The target is a Haemophilus protein annotated as a pseudouridine synthase, and the chain used here may be a single domain of it. Its binding site spans strands carrying Tyr37, Cys62, Val64, Val121, Cys123 and Trp124, together with neighboring loops, including Met39 to Asp46 and Ala113 to Gln116. All structures and binding effects here are computed, not measured, and may be mistaken.

Target sequence: MKKSLTLAVLSLCAASSVFAASDVPQEPQPTLYLSTYDMSGKTPTDLGKKDISRSAKAHQLCWVANGNFAKQITVTEVFKSPEKTTFAVSENPNAVKVSEDKKTHTITTTRDALNQGKTVVNCWKFDEKDPRGQYTIQVQVGEIVYDPLTFNVVK

Starting binder, a minibinder of 89 residues: DSKMTIDEVLEFIEDLLDDLSPEDRDEFIEILYELADQKGDPDEEVIDRFDEIADRYRETEKDNGMTDEDIDIRFGIILNKLLGKGAQQ

Here is the predicted structure of the unmutated complex.
């Protein structure tokens, strides 16, 4: 009786967990989170949006990849811009491959994973040189190619 | 966007250093100097020690309204800037 009741309760709780199921996908694939952060305070503040101001000096567009990564890992970022633009990497100018129309930039770097290999992050600032409009970014971390994401550069 | 010197990094994160215990603050400063000397080829042990400080900070701050992403972004910016991998804007 006691064992059967305990098992039945656990089974019932498991069945009712469908009601509490998260909106986040439960697939094994790692996810990529993209948002705009305000860096002016004590800690970054997630603005919860994909609009990045090109005039707000403390705003950065950041992505976070969650997974299980080697401690040093190759990252590729492919940006598509609405107009001709530039992306610069001061430590390695050869990290950037530019398309003929200057609207596609492929940036390849080696980065260090955090949180015991579970997290890779990168952030970008924009300024008045950067055209306003809709951009896309596609991130690859090691062997994982994430779906392209859309963001907007705004005034 | 330029790479930051160790002194510029320390000034940038002064408020983070204030949130660490005195022991962790001293250890973190030592780690940052070691990373600055190693630049783009850091010893894995030094990266592990950096990540351990980040883990303790994460545990301390988890009830203060910060997500793991917020904390990982801050520590990731520090690491990338110090190693010369953050000058991508």
């Amino acid at each position: 009786m006691k064992k059967s009741l305990t098992l039945a309760v656990l089974s019932l709780c498991a069945a009712s967990s469908v009601f509490a199921a998260s909106d986040v996908p439960q697939e094994p694939q790692p996810t990529l989170y993209l948002s705009t952060y305000d860096m002016s305070g004590k800690t970054p503040t997630d603005l919860g949006k994909k609009d990045i101001s090109r005039s707000a000096k403390a705003h950065q567009l950041c992505w976070v990849a969650n997974g299980n990564f080697a401690k040093q890992i190759t990252v590729t970022e492919v940006f598509k811009s609405p107009e001709k633009t530039t992306f610069a990497v001061s430590e390695n100018p050869n990290a950037v491959k530019v398309s003929e129309d200057k609207k596609t930039h492929t940036i390849t770097t080696t980065r260090d994973a955090l949180n015991q290999g579970k997290t890779v992050v990168n952030c970008w600032k924009f300024d008045e040189k950067d055209p306003r409009g809709q951009y896309t970014i596609q991130v690859q971390v090691g062997e994982i190619v994430y779906d392209p994401l859309t963001f907007n550069v705004v005034k | 966007d330029s790479k930051m010197t160790i002194d510029e990094v320390l000034e940038f994160i002064e408020d983070l250093l204030d949130d660490l215990s005195p022991e962790d603050r001293d250890e973190f400063i030592e780690i940052l100097y070691e990373l600055a000397d190693q630049k783009g080829d850091p010893d894995e042990e030094v990266i592990d020690r950096f990540d351990e400080i980040a883990d303790r900070y994460r545990e301390t701050e988890k009830d203060n309204g910060m997500t793991d992403e917020d904390i990982d972004i801050r520590f990731g910016i520090i690491l990338n800037k110090l190693l010369g991998k953050g000058a991508q804007q």

The binder meets the target mainly through helices 3 and 4. Each variant is made from the best design so far, the parent sequence, and compared with it.

We begin with glutamate in place of Asp70, on binder helix 4. The variant is predicted to bind far more tightly. The aspartate sits close to the like charge of the target's Asp46. Glutamate packs against the target's Tyr37, Pro44 and Asp46 and hydrogen bonds to the Asp46 backbone. Since the charge is the same, the extra methylene probably supplies the reach to turn an awkward approach into a useful contact. A few contacts elsewhere lapse, including binder Asp72's hydrogen bond to target Thr119. The parent sequence now carries Glu70.

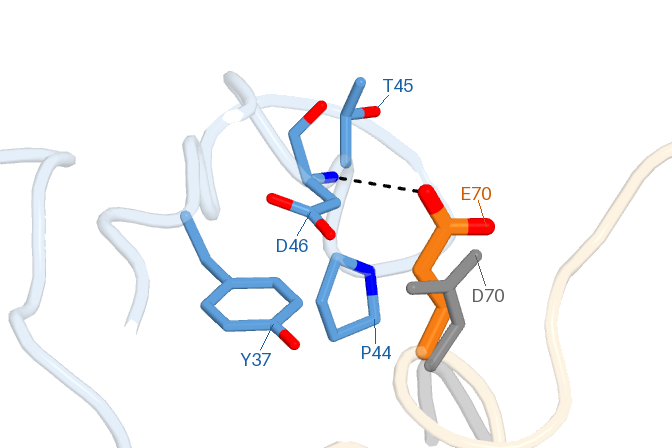
Glutamate in place of Asp70 beside target Tyr37, Pro44 and Asp46, with the old side chain gray, the new one orange and target residues blue. The close-ups each come from a single predicted structure, whose polar contacts are dashed; a bond that most other predictions lack is treated as absent in the text.

In the binder's C-terminal tail, take leucine in place of Ala87 and tyrosine in place of Gln89. Predicted binding is essentially unchanged. Position 87 trades packing on the target's Trp124 for packing and a backbone hydrogen bond at its Ser90. Position 89, previously only grazing the surface, makes similar contacts with target Ala88. The tail seems to exchange one resting place for another, and the parent stays.

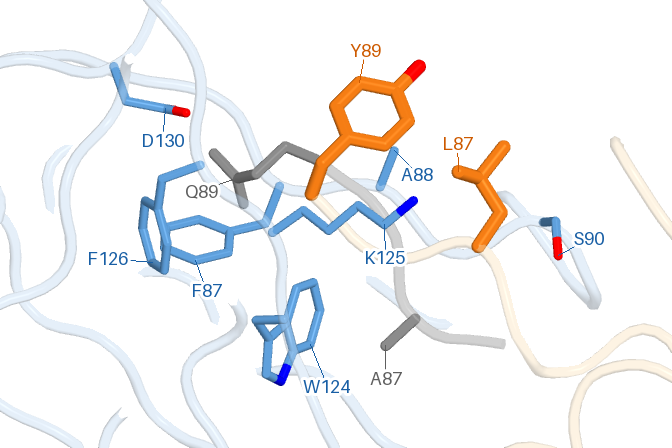
Leucine in place of Ala87 and tyrosine in place of Gln89, with target Ala88, Ser90 and Trp124.

Back on helix 4, we put phenylalanine in place of Arg74. By the model, this variant is much less likely to bind. Arginine hydrogen bonds to the backbone of the target's Lys42 and lies along Thr43 and Pro44. With phenylalanine, the model cannot place the binder reliably. A rigid ring with no hydrogen bond donor is plausibly a poor match for exposed loop backbone, and Arg74 is retained.

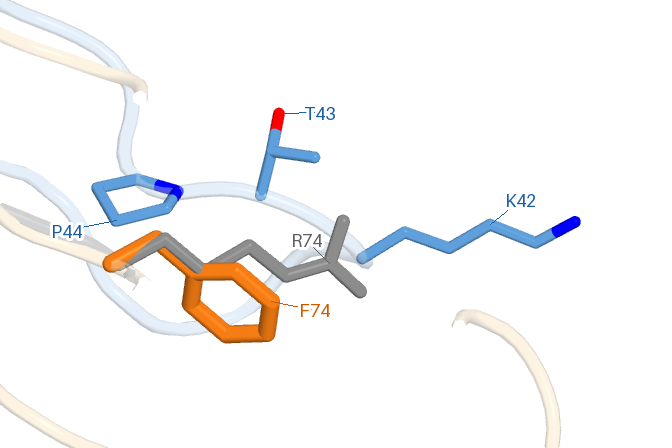
Phenylalanine in place of Arg74, laid onto the parent's pose, with target Lys42, Thr43 and Pro44.

Consider glutamate in place of Asp15, on helix 1, with leucine in place of Gly86, in the tail. Predicted binding is sharply reduced. Position 15 still packs on the target's Lys42, but Leu86 loses glycine's backbone hydrogen bonds to target Ser90. The pose shifts, and binder Asp51 leaves target Leu114 and Asn115 to sit near Lys71 and the like-charged Asp112. Glycine's flexibility may matter, though the swaps cannot be separated. Both are dropped.

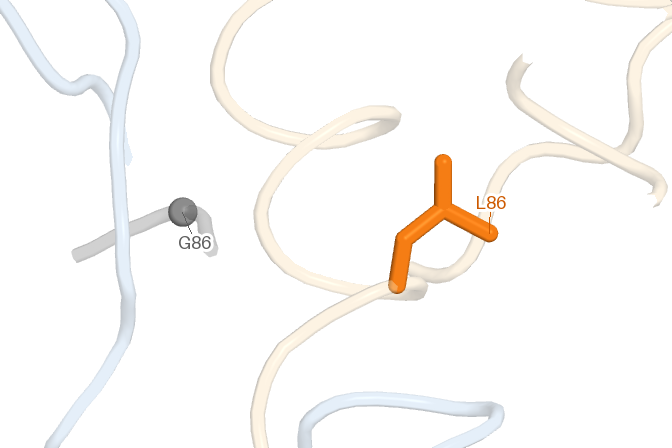
Leucine in place of Gly86, with the old binder laid onto the new pose and no target residue near enough to draw.

Now we try tyrosine in place of Gln89 alone. The variant is about level with the parent by the score. Where glutamine only brushes the target, tyrosine packs on its Ala88, Lys125, Phe126 and Asp130 and hydrogen bonds to the Phe126 backbone. Extra contacts need not bring a gain, perhaps because pinning down a loose terminus has its own cost. Gln89 stays.

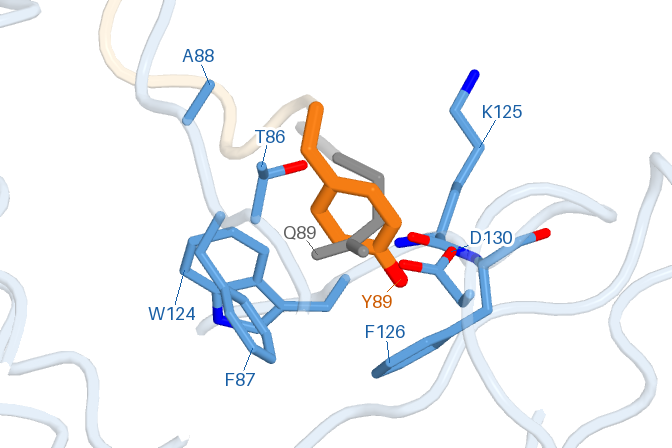
Tyrosine in place of Gln89, with target Ala88, Lys125, Phe126 and Asp130.

Another variant has glutamate in place of Asp51, on helix 3, and leucine in place of Ile77, on helix 4. It is expected to be a weaker binder. Aspartate packs on the target's Leu114 and Asn115 and hydrogen bonds to the backbone of Asn115 and Gln116, whereas glutamate only skims this loop. Leu77 keeps isoleucine's contacts with target Met39 and Cys123, while binder Glu70 loses its hold on target Asp46. The longer acid may overshoot the loop, but neither swap is tested alone, and neither is kept.

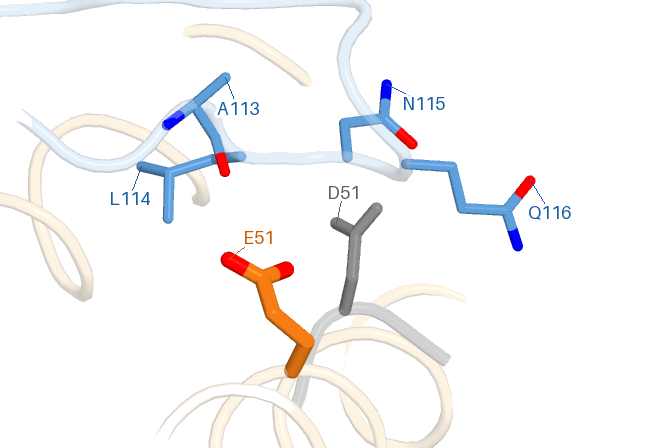
Glutamate in place of Asp51, with target Leu114, Asn115 and Gln116.

With methionine in place of Ile73, on helix 4, the design is predicted to bind more weakly. Isoleucine covers a largely hydrophobic patch formed by the target's Tyr37, Pro44, Cys62, Val64, Val121 and Cys123. Methionine keeps only Tyr37, Cys62 and Val121, and binder Glu70 again loses target Asp46. A compact, branched side chain apparently fills this patch better than a long, flexible one, so Ile73 remains.

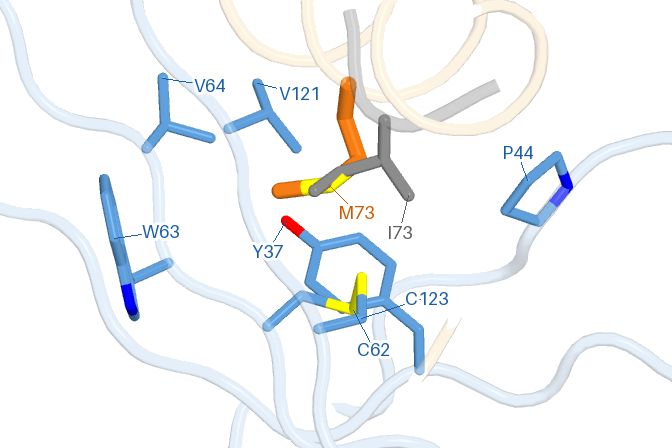
Methionine in place of Ile73, with target Tyr37, Pro44, Cys62, Val64, Val121 and Cys123.

Returning to the tail, we put lysine in place of Ala87. Predicted binding is reduced. Alanine rests on the target's Trp124, while lysine makes only a glancing contact with its Ser90. Leucine also left Trp124 without an overall penalty, but found a replacement contact, which lysine largely lacks. That may account for the difference. The swap is discarded.

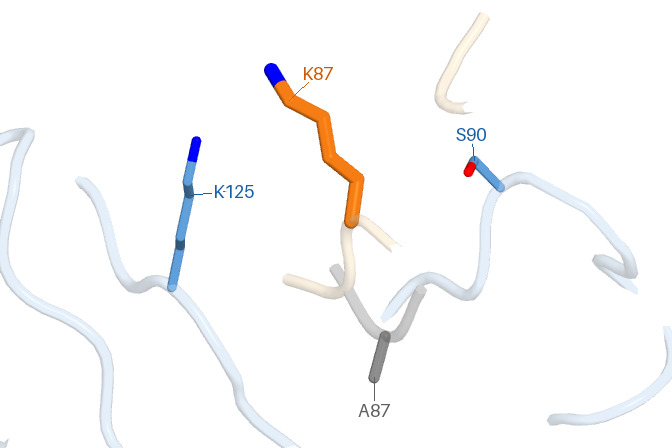
Lysine in place of Ala87, with the old binder laid onto the new pose, and target Ser90 and Lys125.

On helix 4, take lysine in place of Glu70 and arginine in place of Asn80. This variant is far inferior by the score, and no dependable pose emerges. In the parent, Asn80 lightly touches the target's Arg111, Val121 and Asn122, so arginine there might crowd the surface or repel Arg111. Lysine might seem a natural partner for target Asp46, but it cannot accept a backbone hydrogen bond as glutamate can. Either swap could be responsible, and the parent stands.

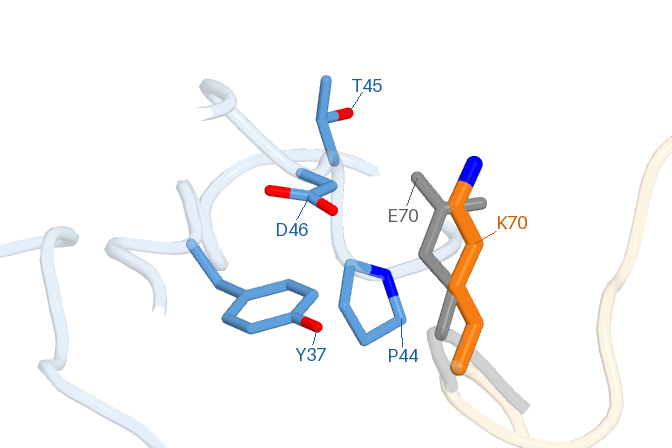
Lysine in place of Glu70, with target Tyr37, Pro44, Thr45 and Asp46.

Next is valine in place of Leu79, also on helix 4. We get a design predicted to bind much more weakly. Both residues pack on the target's Asp112, so the local contact explains little. On binder helix 3, however, Phe50 and Asp51 lose target Leu114, and Asp51 loses its hydrogen bond to the Asn115 backbone. Leucine's shape may help seat the two helices together, and valine is also less suited to a helix. Leu79 is kept.

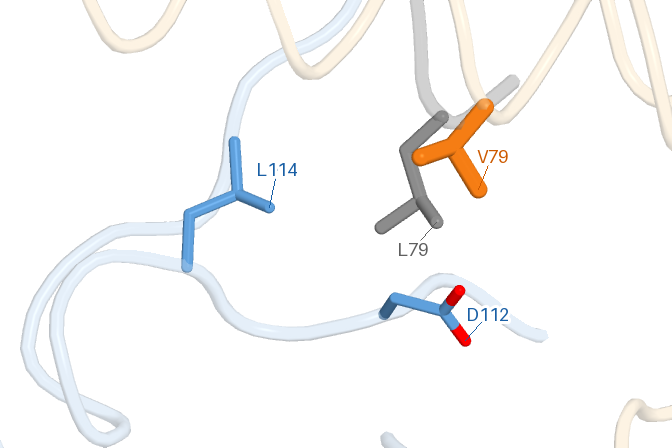
Valine in place of Leu79, with target Asp112 and Leu114.

With proline in place of Asp55, on helix 3, predicted binding is about the same. The hydrogen bond to the target's Gln116 dwindles to a faint contact, and binder Phe50 comes off target Leu114. Proline usually strains a helix, yet little cost appears, which suggests that the Asp55 hydrogen bond is dispensable. The parent is unchanged.

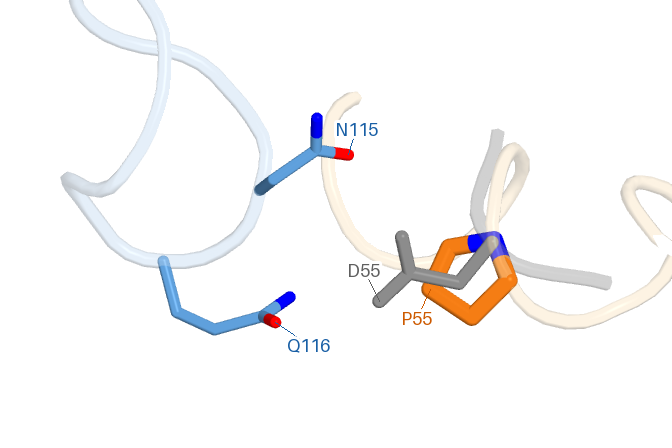
Proline in place of Asp55, with target Asn115 and Gln116.

In the tail, we combine leucine in place of Ala87 with asparagine in place of Gln88. The result is expected to be a much weaker binder. Leu87 now packs on the target's Val89 and Asn122 as well as Trp124, while Asn88 loses glutamine's backbone hydrogen bond to target Ala88. Leu87 was tolerated in another pairing, and these contacts do not clearly explain so large a drop. The pair is set aside.

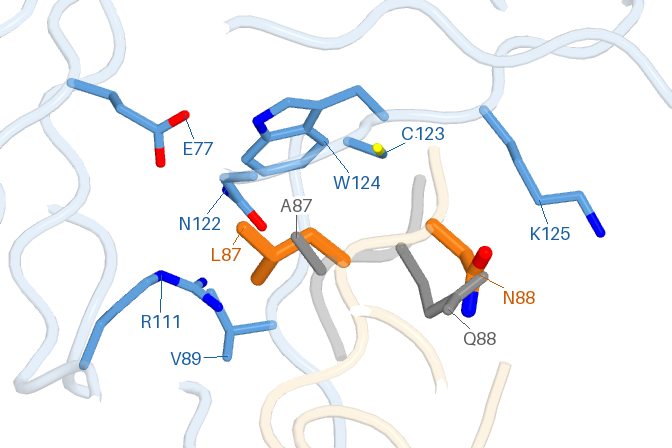
Leucine in place of Ala87 and asparagine in place of Gln88, with target Val89, Asn122 and Trp124.

Now consider serine in place of Asp51 and tyrosine in place of Leu79. By the model, binding becomes far less likely. Serine keeps the hydrogen bond to the target's Asn115 backbone but loses the one to Gln116, along with the packing on that loop. Tyrosine still packs on target Asp112 and adds a hydrogen bond to it. Serine may be too short, tyrosine too bulky, or both, and neither is carried forward.

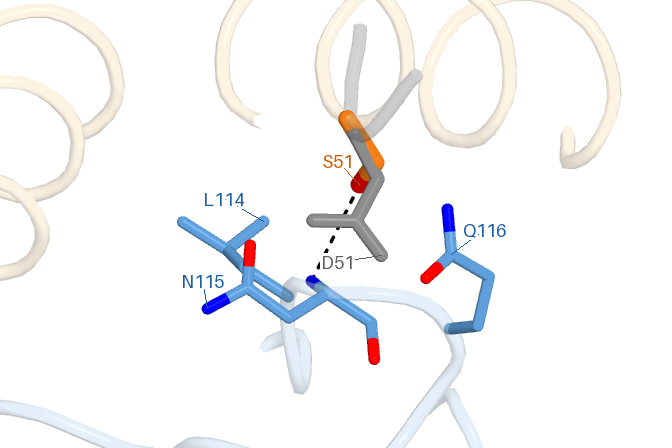
Serine in place of Asp51, with target Leu114, Asn115 and Gln116.

We turn to leucine in place of Arg74, paired with asparagine in place of Gln88. Predicted binding is greatly reduced, and the binder has no trustworthy placement. Like phenylalanine, leucine cannot donate arginine's hydrogen bond to the target's Lys42 backbone. That parallel points to position 74, although the tail swap may contribute. The parent is retained.

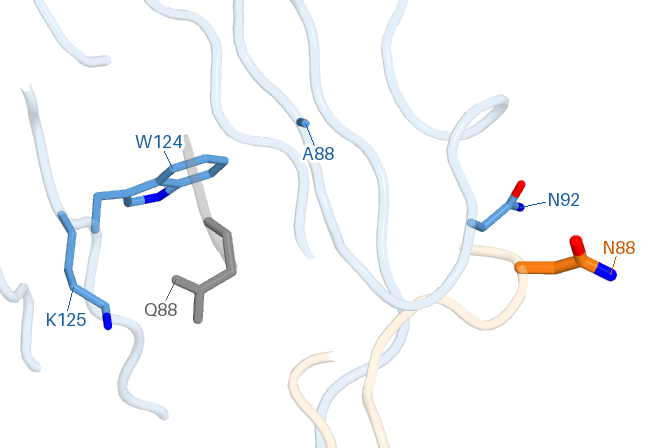
Asparagine in place of Gln88, laid onto the parent's pose, with target Ala88, Trp124 and Lys125.

At the two ends of the binder, take serine in place of Asp1 and asparagine in place of Gln88. Predicted binding is improved. Asp1 has no lasting target contact, but Ser1 packs on the target's Phe87, Trp124 and Phe126 and hydrogen bonds, largely through backbone, with its Thr86, Ala88, Lys125 and Asp130. Binder Ser2 and Lys3 also engage, while Asn88 lets go and binder Lys85 loses target Arg111 and Asp112. The N-terminus thus takes over the surface where the tail lay. Removing a negative charge may ease its approach to target Asp130, but neither swap is isolated. Both are kept.

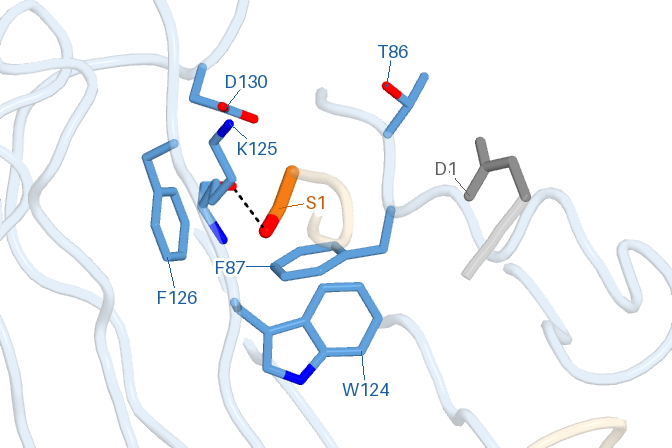
Serine in place of Asp1, with the old binder laid onto the new pose, and target Thr86, Phe87, Trp124, Lys125, Phe126 and Asp130.

This variant, carrying Ser1, Glu70 and Asn88, is the best overall. Its interface is confidently modelled, and it is predicted to bind far more tightly than the starting design.

Final binder: SSKMTIDEVLEFIEDLLDDLSPEDRDEFIEILYELADQKGDPDEEVIDRFDEIADRYRETEKDNGMTDEEIDIRFGIILNKLLGKGANQ

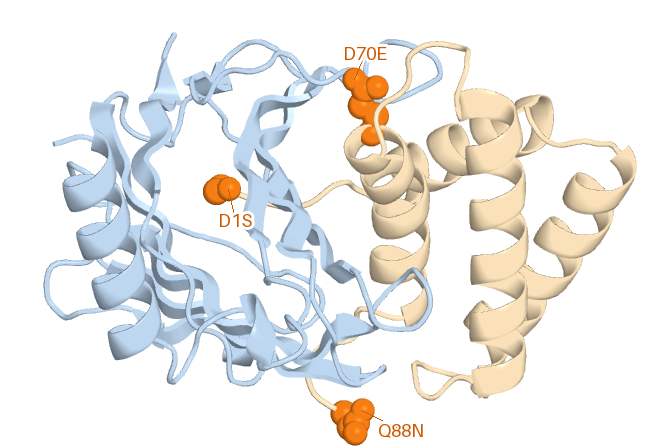
The final complex, with the target pale blue, the binder pale orange and side chains that differ from the start shown as orange spheres.

The predictions favor an interface built on binder helix 4. Position 70 wants glutamate, long enough to reach the target's Asp46 backbone. Position 73 wants branched isoleucine on the hydrophobic patch, with Ile77 alongside on target Met39 and Cys123. Position 74 wants arginine's hydrogen bond to the target's Lys42 backbone, and position 79 does best with leucine. On helix 3, aspartate at 51 appears to fit the target's Asn115 and Gln116 backbone, though its replacements come only in pairs. A small, uncharged residue at position 1, seen together with Asn88, suits the surface around target Trp124.

The predictions argue against hydrophobic residues at 74, methionine at 73, valine at 79, lysine at 87, and introducing positive charges at 70 and 80 together. Positions 55 and 89 tolerate the swaps tried, but adding contacts in the C-terminal tail brings no predicted gain by itself.